The starting design was a 79-residue minibinder of three helices, and its target was a MYB DNA-binding, transcription factor-like protein from Coscinodiscophyceae.

Target: MSNQKSPVDWEVIARDHGKGRNARECHDRWTRYLKPGARKGQWREEEDAIVLRVIAQSSEHPFTQWADLAPQLPGRSGKQIRDRWVNYLNPAINHLPFSRVDDLNLWEGHKELGKRWVEISVKVFNSTRSENHIKNRWYSAAFKKFIATEFGPNAYVKVGSDK

Starting binder: SNEELMRAFFSEVRKDANEALRSFEEDGDADAALETLADLKNIVVENVEPDDDEFDRQAGKFSDLAESIEERVEELAAQ

This is the structural model for those sequences.
């Protein structure tokens, strides 16, 4: 029948979610990926160059005017631009794989702070690991295997269920 | 409902992850496939909300899928 990649009926989803503040927030958060034609993809080299140039020319420390870059990056929101900077472009970010010590620190940080990923980045990693890197490590198969090996096969699953 | 949107979201990211594998099998471009999978993992974690246990479960399942595809891509590219 259809070979389309977007089988979701957006009119039904929008109608069903009602008009409350939580419904609007939920709709906005999830629909950035689900809308037909939404930017799902990779950042182009020329897009990165625009971000780097604007930050290098800015007198603001730290740079905060992410929405003002959006006109130069069609299809990208200020949030997406900020996320690209903090996760990939900022030279202060440590891009090396998480070591055993990093994994132990992440585990202990999560026990103390829970899903407060920004606080974990600041307090545990001194802002050298981005929020996305920390979250991606937490959900990775490698981290789950590490925790199972160090603390038992149910340790990771129990954290999720006990919260 | 929020649950319906979450299921639709994860259904779509899983489809795109499998398409990355199929595209690699067609064109042999391992770097493009691996970059796509990394972007999809970032999209998933950018949507994390506190106190959403079902999201945690689905994010973990997606990470397992994405990593299995990454391993398959790397294995085939090494041949």
């Amino acid at each position: 029948m259809s070979n389309q990649k977007s089988p979701v009926d957006w009119e039904v989803i929008a109608r069903d979610h009602g008009k409350g503040r939580n419904a609007r927030e939920c709709h906005d958060r999830w629909t950035r990926y689900l809308k037909p034609g939404a930017r799902k993809g990779q950042w182009r080299e020329e897009e990165d160059a625009i971000v780097l140039r604007v930050i290098a020319q800015s007198s603001e420390h730290p740079f905060t005017q992410w929405a003002d870059l959006a006109p130069q990056l069609p299809g990208r929101s200020g949030k997406q631009i900020r996320d690209r900077w903090v996760n990939y472009l900022n030279p202060a970010i440590n891009h090396l794989p998480f070591s055993r010590v990093d994994d132990l620190n992440l585990w202990e940080g999560h026990k103390e702070l829970g899903k407060r990923w920004v606080e974990i980045s600041v307090k545990v990693f001194n802002s050298t690991r981005s929020e996305n890197h920390i979250k991606n490590r937490w959900y990775s198969a490698a981290f789950k295997k590490f925790i199972a090996t160090e603390f038992g096969p149910n340790a990771y699953v129990k954290v999720g269920s006990d919260k | 409902s929020n649950e319906e949107l979450m299921r639709a979201f994860f259904s779509e990211v899983r489809k795109d992850a499998n398409e990355a594998l199929r595209s690699f099998e067609e064109d042999g471009d391992a770097d493009a496939a691996l970059e796509t999978l990394a972007d999809l993992k970032n999209i998933v974690v950018e949507n994390v909300e506190p106190d959403d246990d079902e999201f945690d479960r689905q994010a973990g399942k997606f990470s397992d899928l994405a990593e299995s595809i990454e391993e398959r891509v790397e294995e085939l590219a090494a041949q």

Helix 1 lay against the target's W30 and Y33. Helix 2 reached the target's Y88, N132 and N136, and helix 3 rested on its Y139, with salt bridges to its K115 and K144. All structures and outcomes here came from a structural model, so they are plausible predictions that no experiment has checked.

## Positions 15 and 49

The first variant swapped K to R at position 15 and E to V at position 49. K15 had grazed the target's K5, while E49, in a loop, formed a salt bridge with the target's R29. The pair was predicted to weaken binding greatly, and the binder could no longer be placed reliably. Losing the bridge may have contributed.

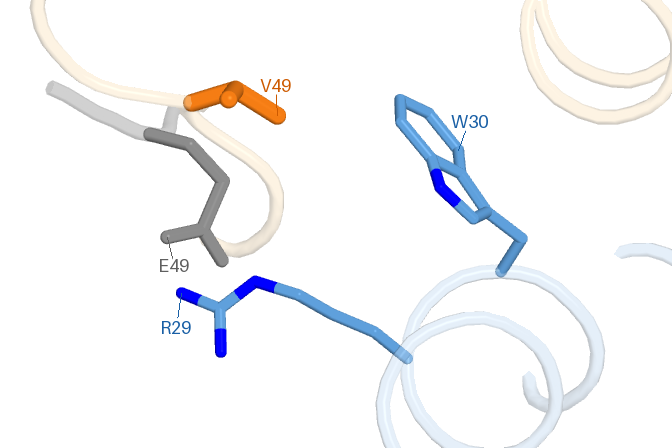
E to V at position 49, overlaid on the parent's pose near R29 and W30, with the old side chain gray, the new one orange and target residues blue. Throughout, dashed lines are the polar contacts of just the one model drawn; the text follows the consensus of the predictions, so the two can differ.

## Position 63

Next came S to F at position 63, in helix 3. The serine had touched the target's Y139 and hydrogen-bonded to its backbone. This variant came out far ahead in the prediction and became the parent, the design carried forward. F63 packed against the target's N136 and Y139, suggesting that a broad ring was worth more here than the hydrogen bond.

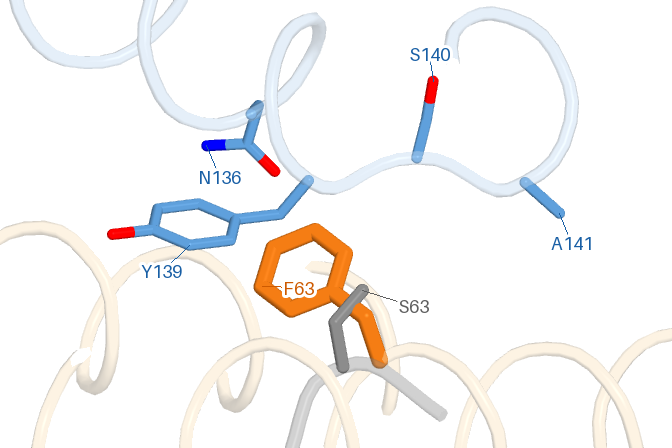
S to F at position 63, beside the target's N136 and Y139.

## Positions 5 and 67

L to H at position 5 came with E to H at position 67. L5 had touched the target's W30, and E67 its S140 and A141 backbone. Predicted binding hardly changed, so the parent stayed. The binder shifted, leaving H5 without a steady partner and H67 against the target's A141.

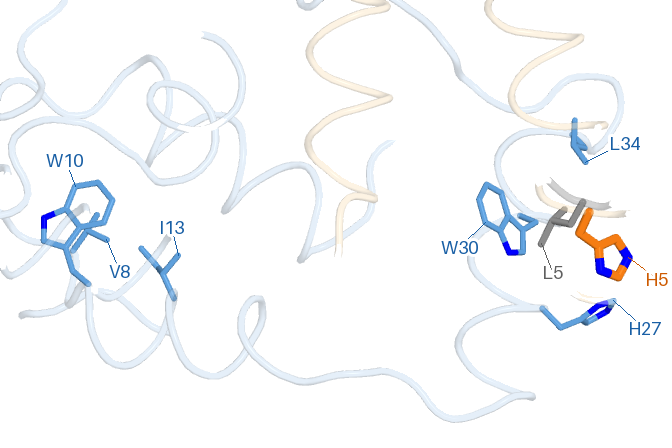
L to H at position 5, near the target's I13 and W30.

## Positions 36 and 64

The swaps were T to S at position 36 and D to E at position 64. T36 had hydrogen-bonded to the target's Q42, and D64 had paired with its K144. The prediction was essentially a tie. Neither replacement held its contact, so both contacts seemed dispensable.

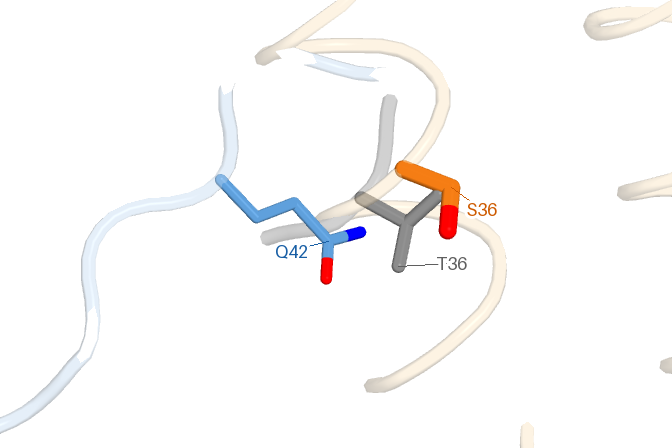
T to S at position 36, beside the target's Q42.

## Positions 27 and 75

D to T at position 27 and E to A at position 75 replaced two acids with no lasting hold on the target. By the model, this variant was far less likely to bind. The new residues stayed off the interface too. Contacts with the target's K40 and Q42 vanished elsewhere, but nothing local explained the drop.

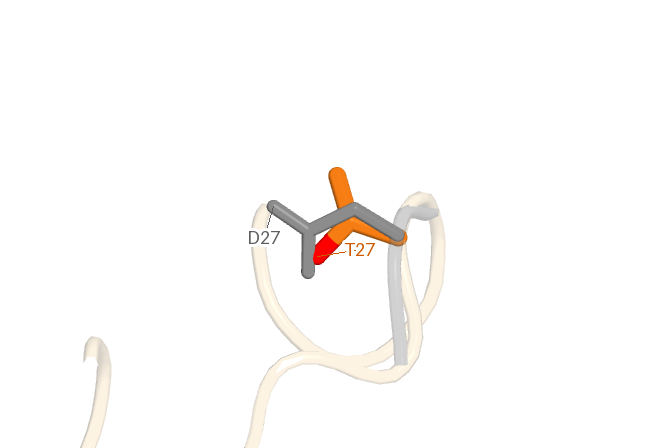
D to T at position 27, with the parent overlaid on the new pose and no target residue nearby.

## Positions 46 and 63

E to R at position 46 accompanied F to Y at position 63. E46 had hydrogen-bonded to the target's N132, and F63 lay on its N136 and Y139. The variant fell far behind in the prediction. In a shifted pose, Y63 kept that packing and added a hydrogen bond to N136, while R46 only brushed the target's N132 and K135. A positive charge near that lysine may have hurt, as may the added hydroxyl.

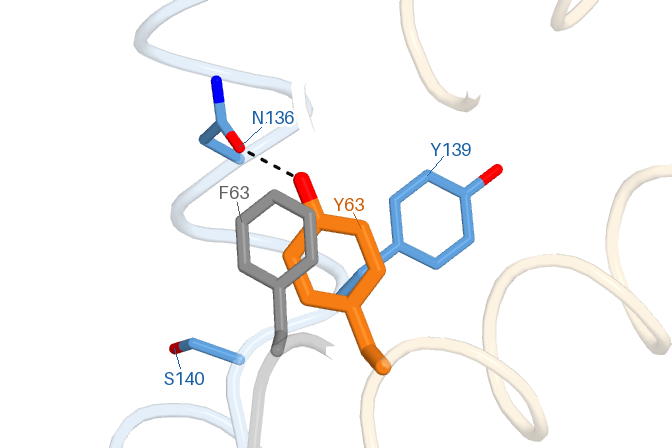
F to Y at position 63, beside the target's N136 and Y139.

## Positions 6 and 31

Then came M to Q at position 6 and D to E at position 31. Only M6 had a steady partner, the target's W30. Modelled binding stayed about level. Neither new residue engaged the target, though the binder's L5 found the target's I13, perhaps compensating.

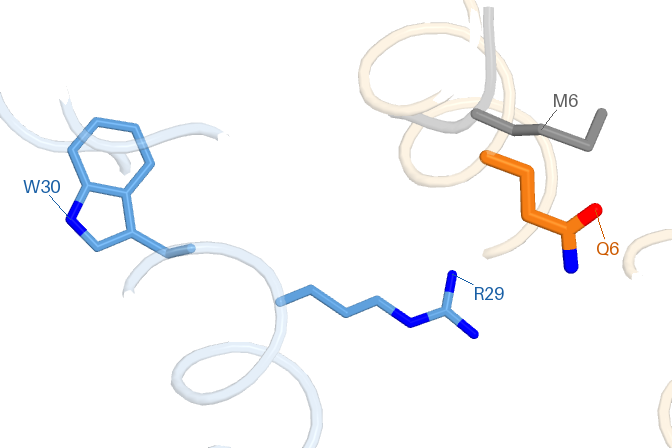
M to Q at position 6, near the target's R29 and W30.

## Positions 48 and 63

V to F at position 48 and F to L at position 63 changed two residues resting on the target's Y139. Binding was predicted to weaken sharply, and no dependable pose emerged. Crowding in the loop and losing the ring at 63 were both possible causes.

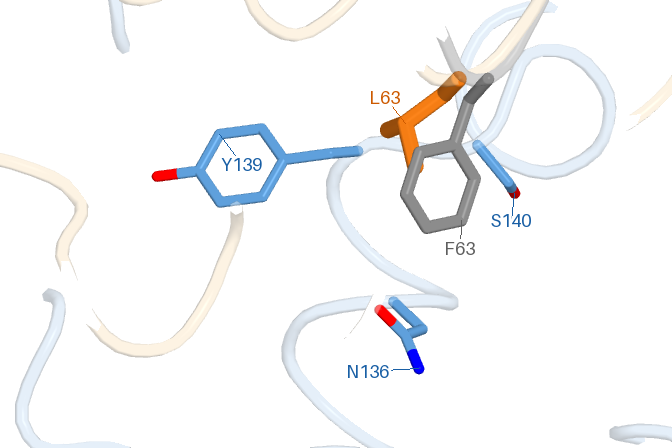
F to L at position 63, beside the target's N136 and Y139.

## Positions 42 and 67

N to W at position 42, in helix 2, was paired with E to H at position 67. N42 had hydrogen-bonded to the target's Y88 and N136, and E67 to its A141 backbone. The variant came out ahead in the prediction and became the parent.

W42 lay against the target's N87, N132 and H133, and H67 against its A141. As the binder shifted, its N2 met the target's H17 and its L5 the target's I13. Tryptophan's broad face plausibly helped, although neither swap was tried alone.

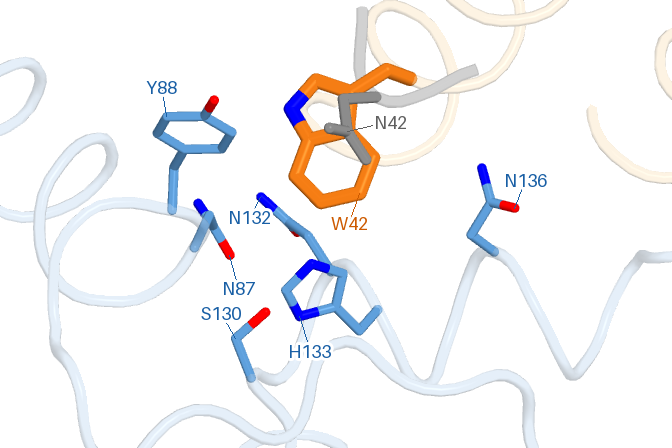
N to W at position 42, among the target's N87, Y88, N132 and H133.

## Positions 5 and 55

L to A at position 5 went with F to L at position 55. L5 had leaned on the target's I13, while F55 skimmed its R29. The model made this variant less likely to bind. A5 moved to the target's W30, L55 remained marginal, and the hydrogen bond to the target's H17 disappeared. Smaller side chains may have seated the binder less well.

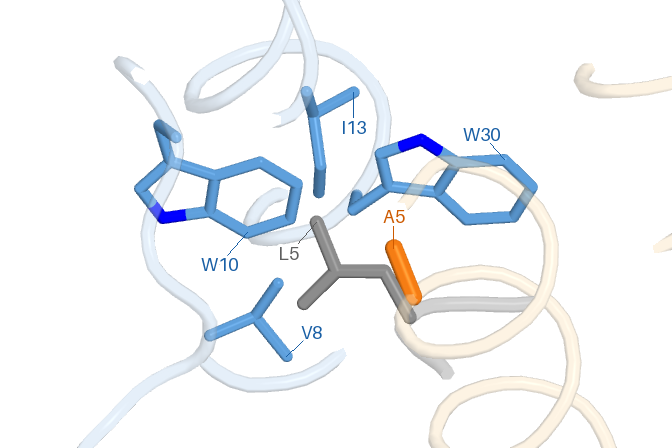
L to A at position 5, with the parent overlaid on the new pose near the target's I13 and W30.

## Positions 53 and 63

D to N at position 53 joined F to L at position 63. D53 had formed a salt bridge with the target's K115, and F63 had covered its N136 and Y139. The prediction put the pair far behind, with no trustworthy placement. Both variants carrying L63 had now behaved this way, hinting that the ring mattered, though the lost charge could also have counted.

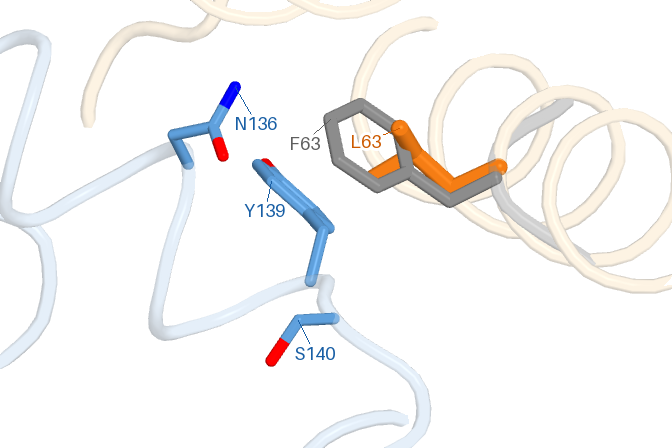
F to L at position 63, overlaid on the parent's pose by the target's N136 and Y139.

## Position 5

L to H at position 5 now came alone, replacing the leucine on the target's I13. It was predicted to weaken binding greatly. H5 found no stable partner, and helix 1 lost contacts with the target's H17 and W30 as the binder moved. An earlier parent had tolerated this swap within a pair, so the leucine's value apparently depended on context.

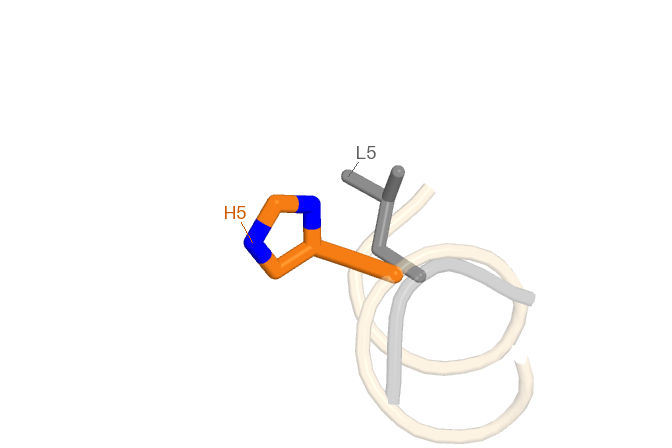
L to H at position 5, with the parent overlaid on the new pose and no target residue in range.

## Positions 5 and 8

L to Q at position 5 was combined with A to M at position 8. L5 had touched the target's I13, while A8 had no regular partner. This variant landed far behind in the prediction. Neither newcomer held the target, and the same helix 1 contacts went, consistent with this parent preferring a sizeable hydrophobic residue at 5.

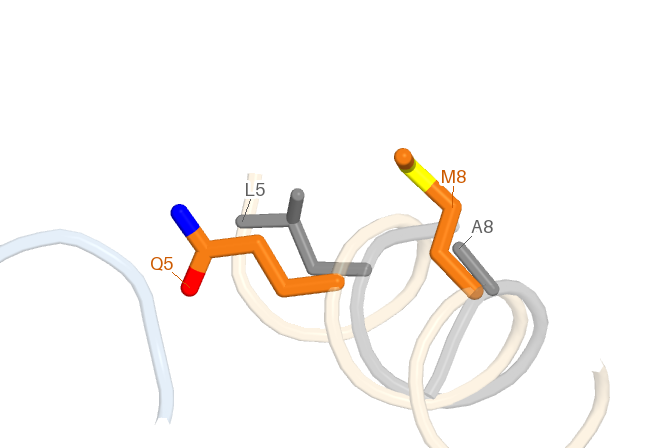
L to Q at position 5 and A to M at position 8, with the parent overlaid on the new pose and no target residue nearby.

## Positions 16 and 50

D to E at position 16 came with P to E at position 50. D16 had hydrogen-bonded to the target's Y33, and the loop's P50 had touched its K115. The swaps were predicted to strengthen binding, and both were carried forward.

E16 met the target's P7. E50 lay along the target's K115 and R116 and hydrogen-bonded to the backbone of its W117 and V118. An acid suits backbone amides beside basic residues, which may have outweighed the shifted binder's lost contacts at positions 2 and 5.

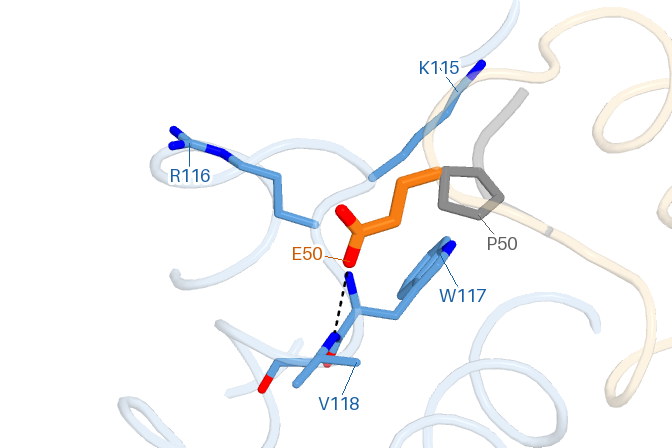
P to E at position 50, beside the target's K115, R116, W117 and V118.

## Positions 12 and 50

The swaps were E to L at position 12, which had grazed the target's I13, and E to V at position 50, which had held its K115 to V118 stretch. The variant came out behind in the prediction. Both new residues made only glancing contact. Valine's side chain cannot hydrogen-bond, a likely part of the loss.

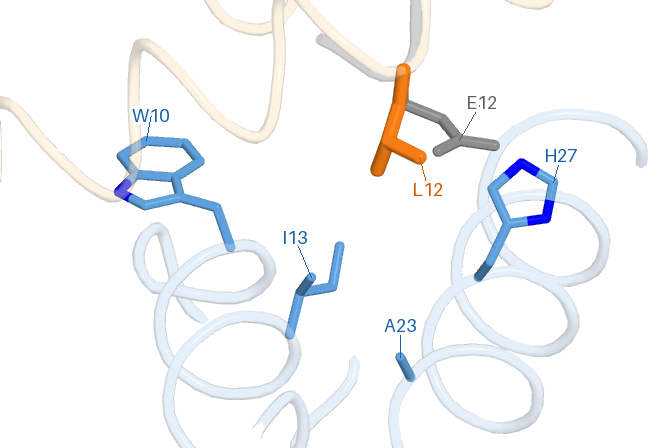
E to L at position 12, near the target's I13 and H27.

## Position 39

D to S at position 39 changed a helix 2 residue that had no consistent target contact. Predicted binding was about the same, and the parent stood. The pose moved, but the serine likewise stayed unengaged.

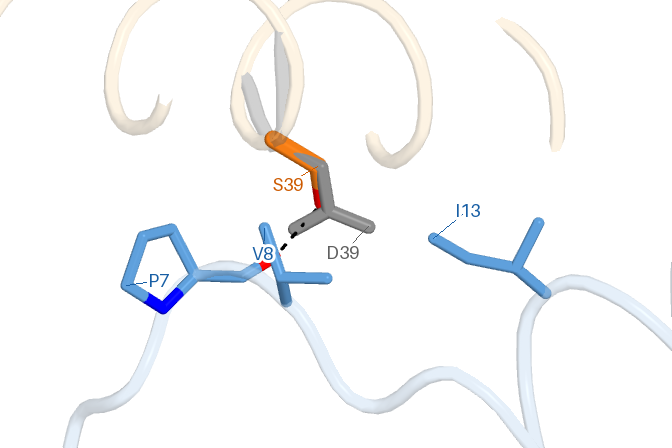
D to S at position 39, with the parent overlaid on the new pose near the target's P7, V8 and I13.

## Positions 9 and 43

F to I at position 9 and I to V at position 43 altered residues that by now had no steady target partners. The result was less likely to bind, by the model. Both reached the target's L34, but in the shifted pose V45 left the target's Y139 and E50 lost its bond to the target's W117, apparently a poor trade.

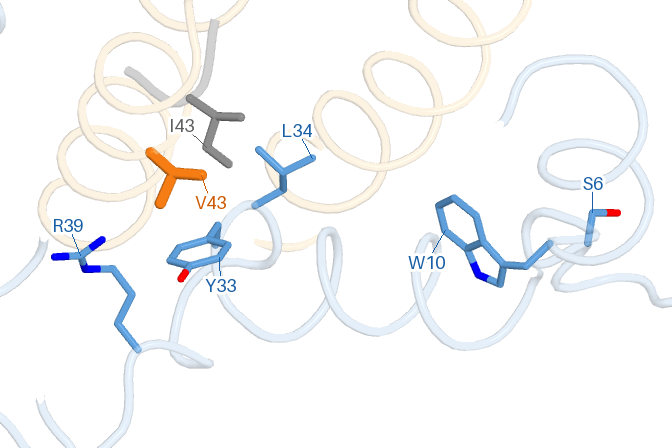
I to V at position 43, near the target's Y33 and L34.

## Positions 36 and 53

T to D at position 36 accompanied D to Q at position 53. T36 had been off the interface, while D53 paired with the target's K115. A large weakening of binding was predicted. The binder moved, D36 stayed free, and Q53 merely brushed the target's K163. The missing salt bridge was a plausible cause.

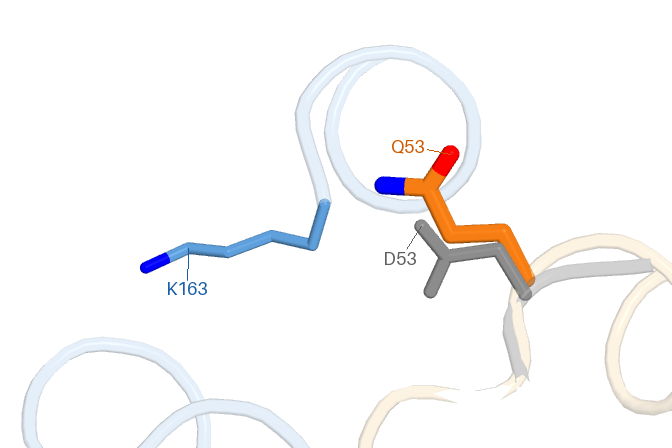
D to Q at position 53, with the parent overlaid on the new pose near the target's K163.

## What the predictions favored

The best design carried D to E at position 16, N to W at 42, P to E at 50, S to F at 63 and E to H at 67. It came out far ahead of the start in the prediction, with a confidently modelled interface.

Final binder: SNEELMRAFFSEVRKEANEALRSFEEDGDADAALETLADLKWIVVENVEEDDDEFDRQAGKFFDLAHSIEERVEELAAQ

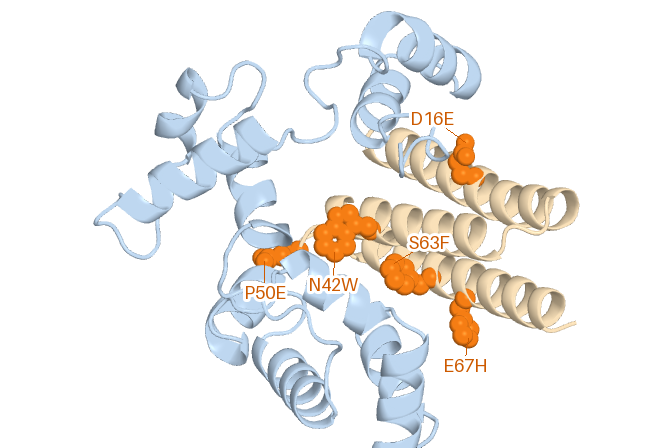
The final complex, with the target pale blue, the binder pale orange and side chains changed from the start as orange spheres.

The predictions most clearly favored phenylalanine at binder position 63, against the target's N136 and Y139, with the binder's V45, V48, D56 and A59 gathered around the same tyrosine. On the weaker evidence of paired swaps, they favored tryptophan at 42, by the target's Y88 and H133, and acids at 50 and 53, facing its K115 region.

Helix 1 contacts varied with the pose, so leucine at 5 was the safer choice. The changes to avoid, each seen only in pairs, were leucine or tyrosine at 63, arginine at 46, and removal of the acids at 49, 50 or 53, or at 27 and 75 together.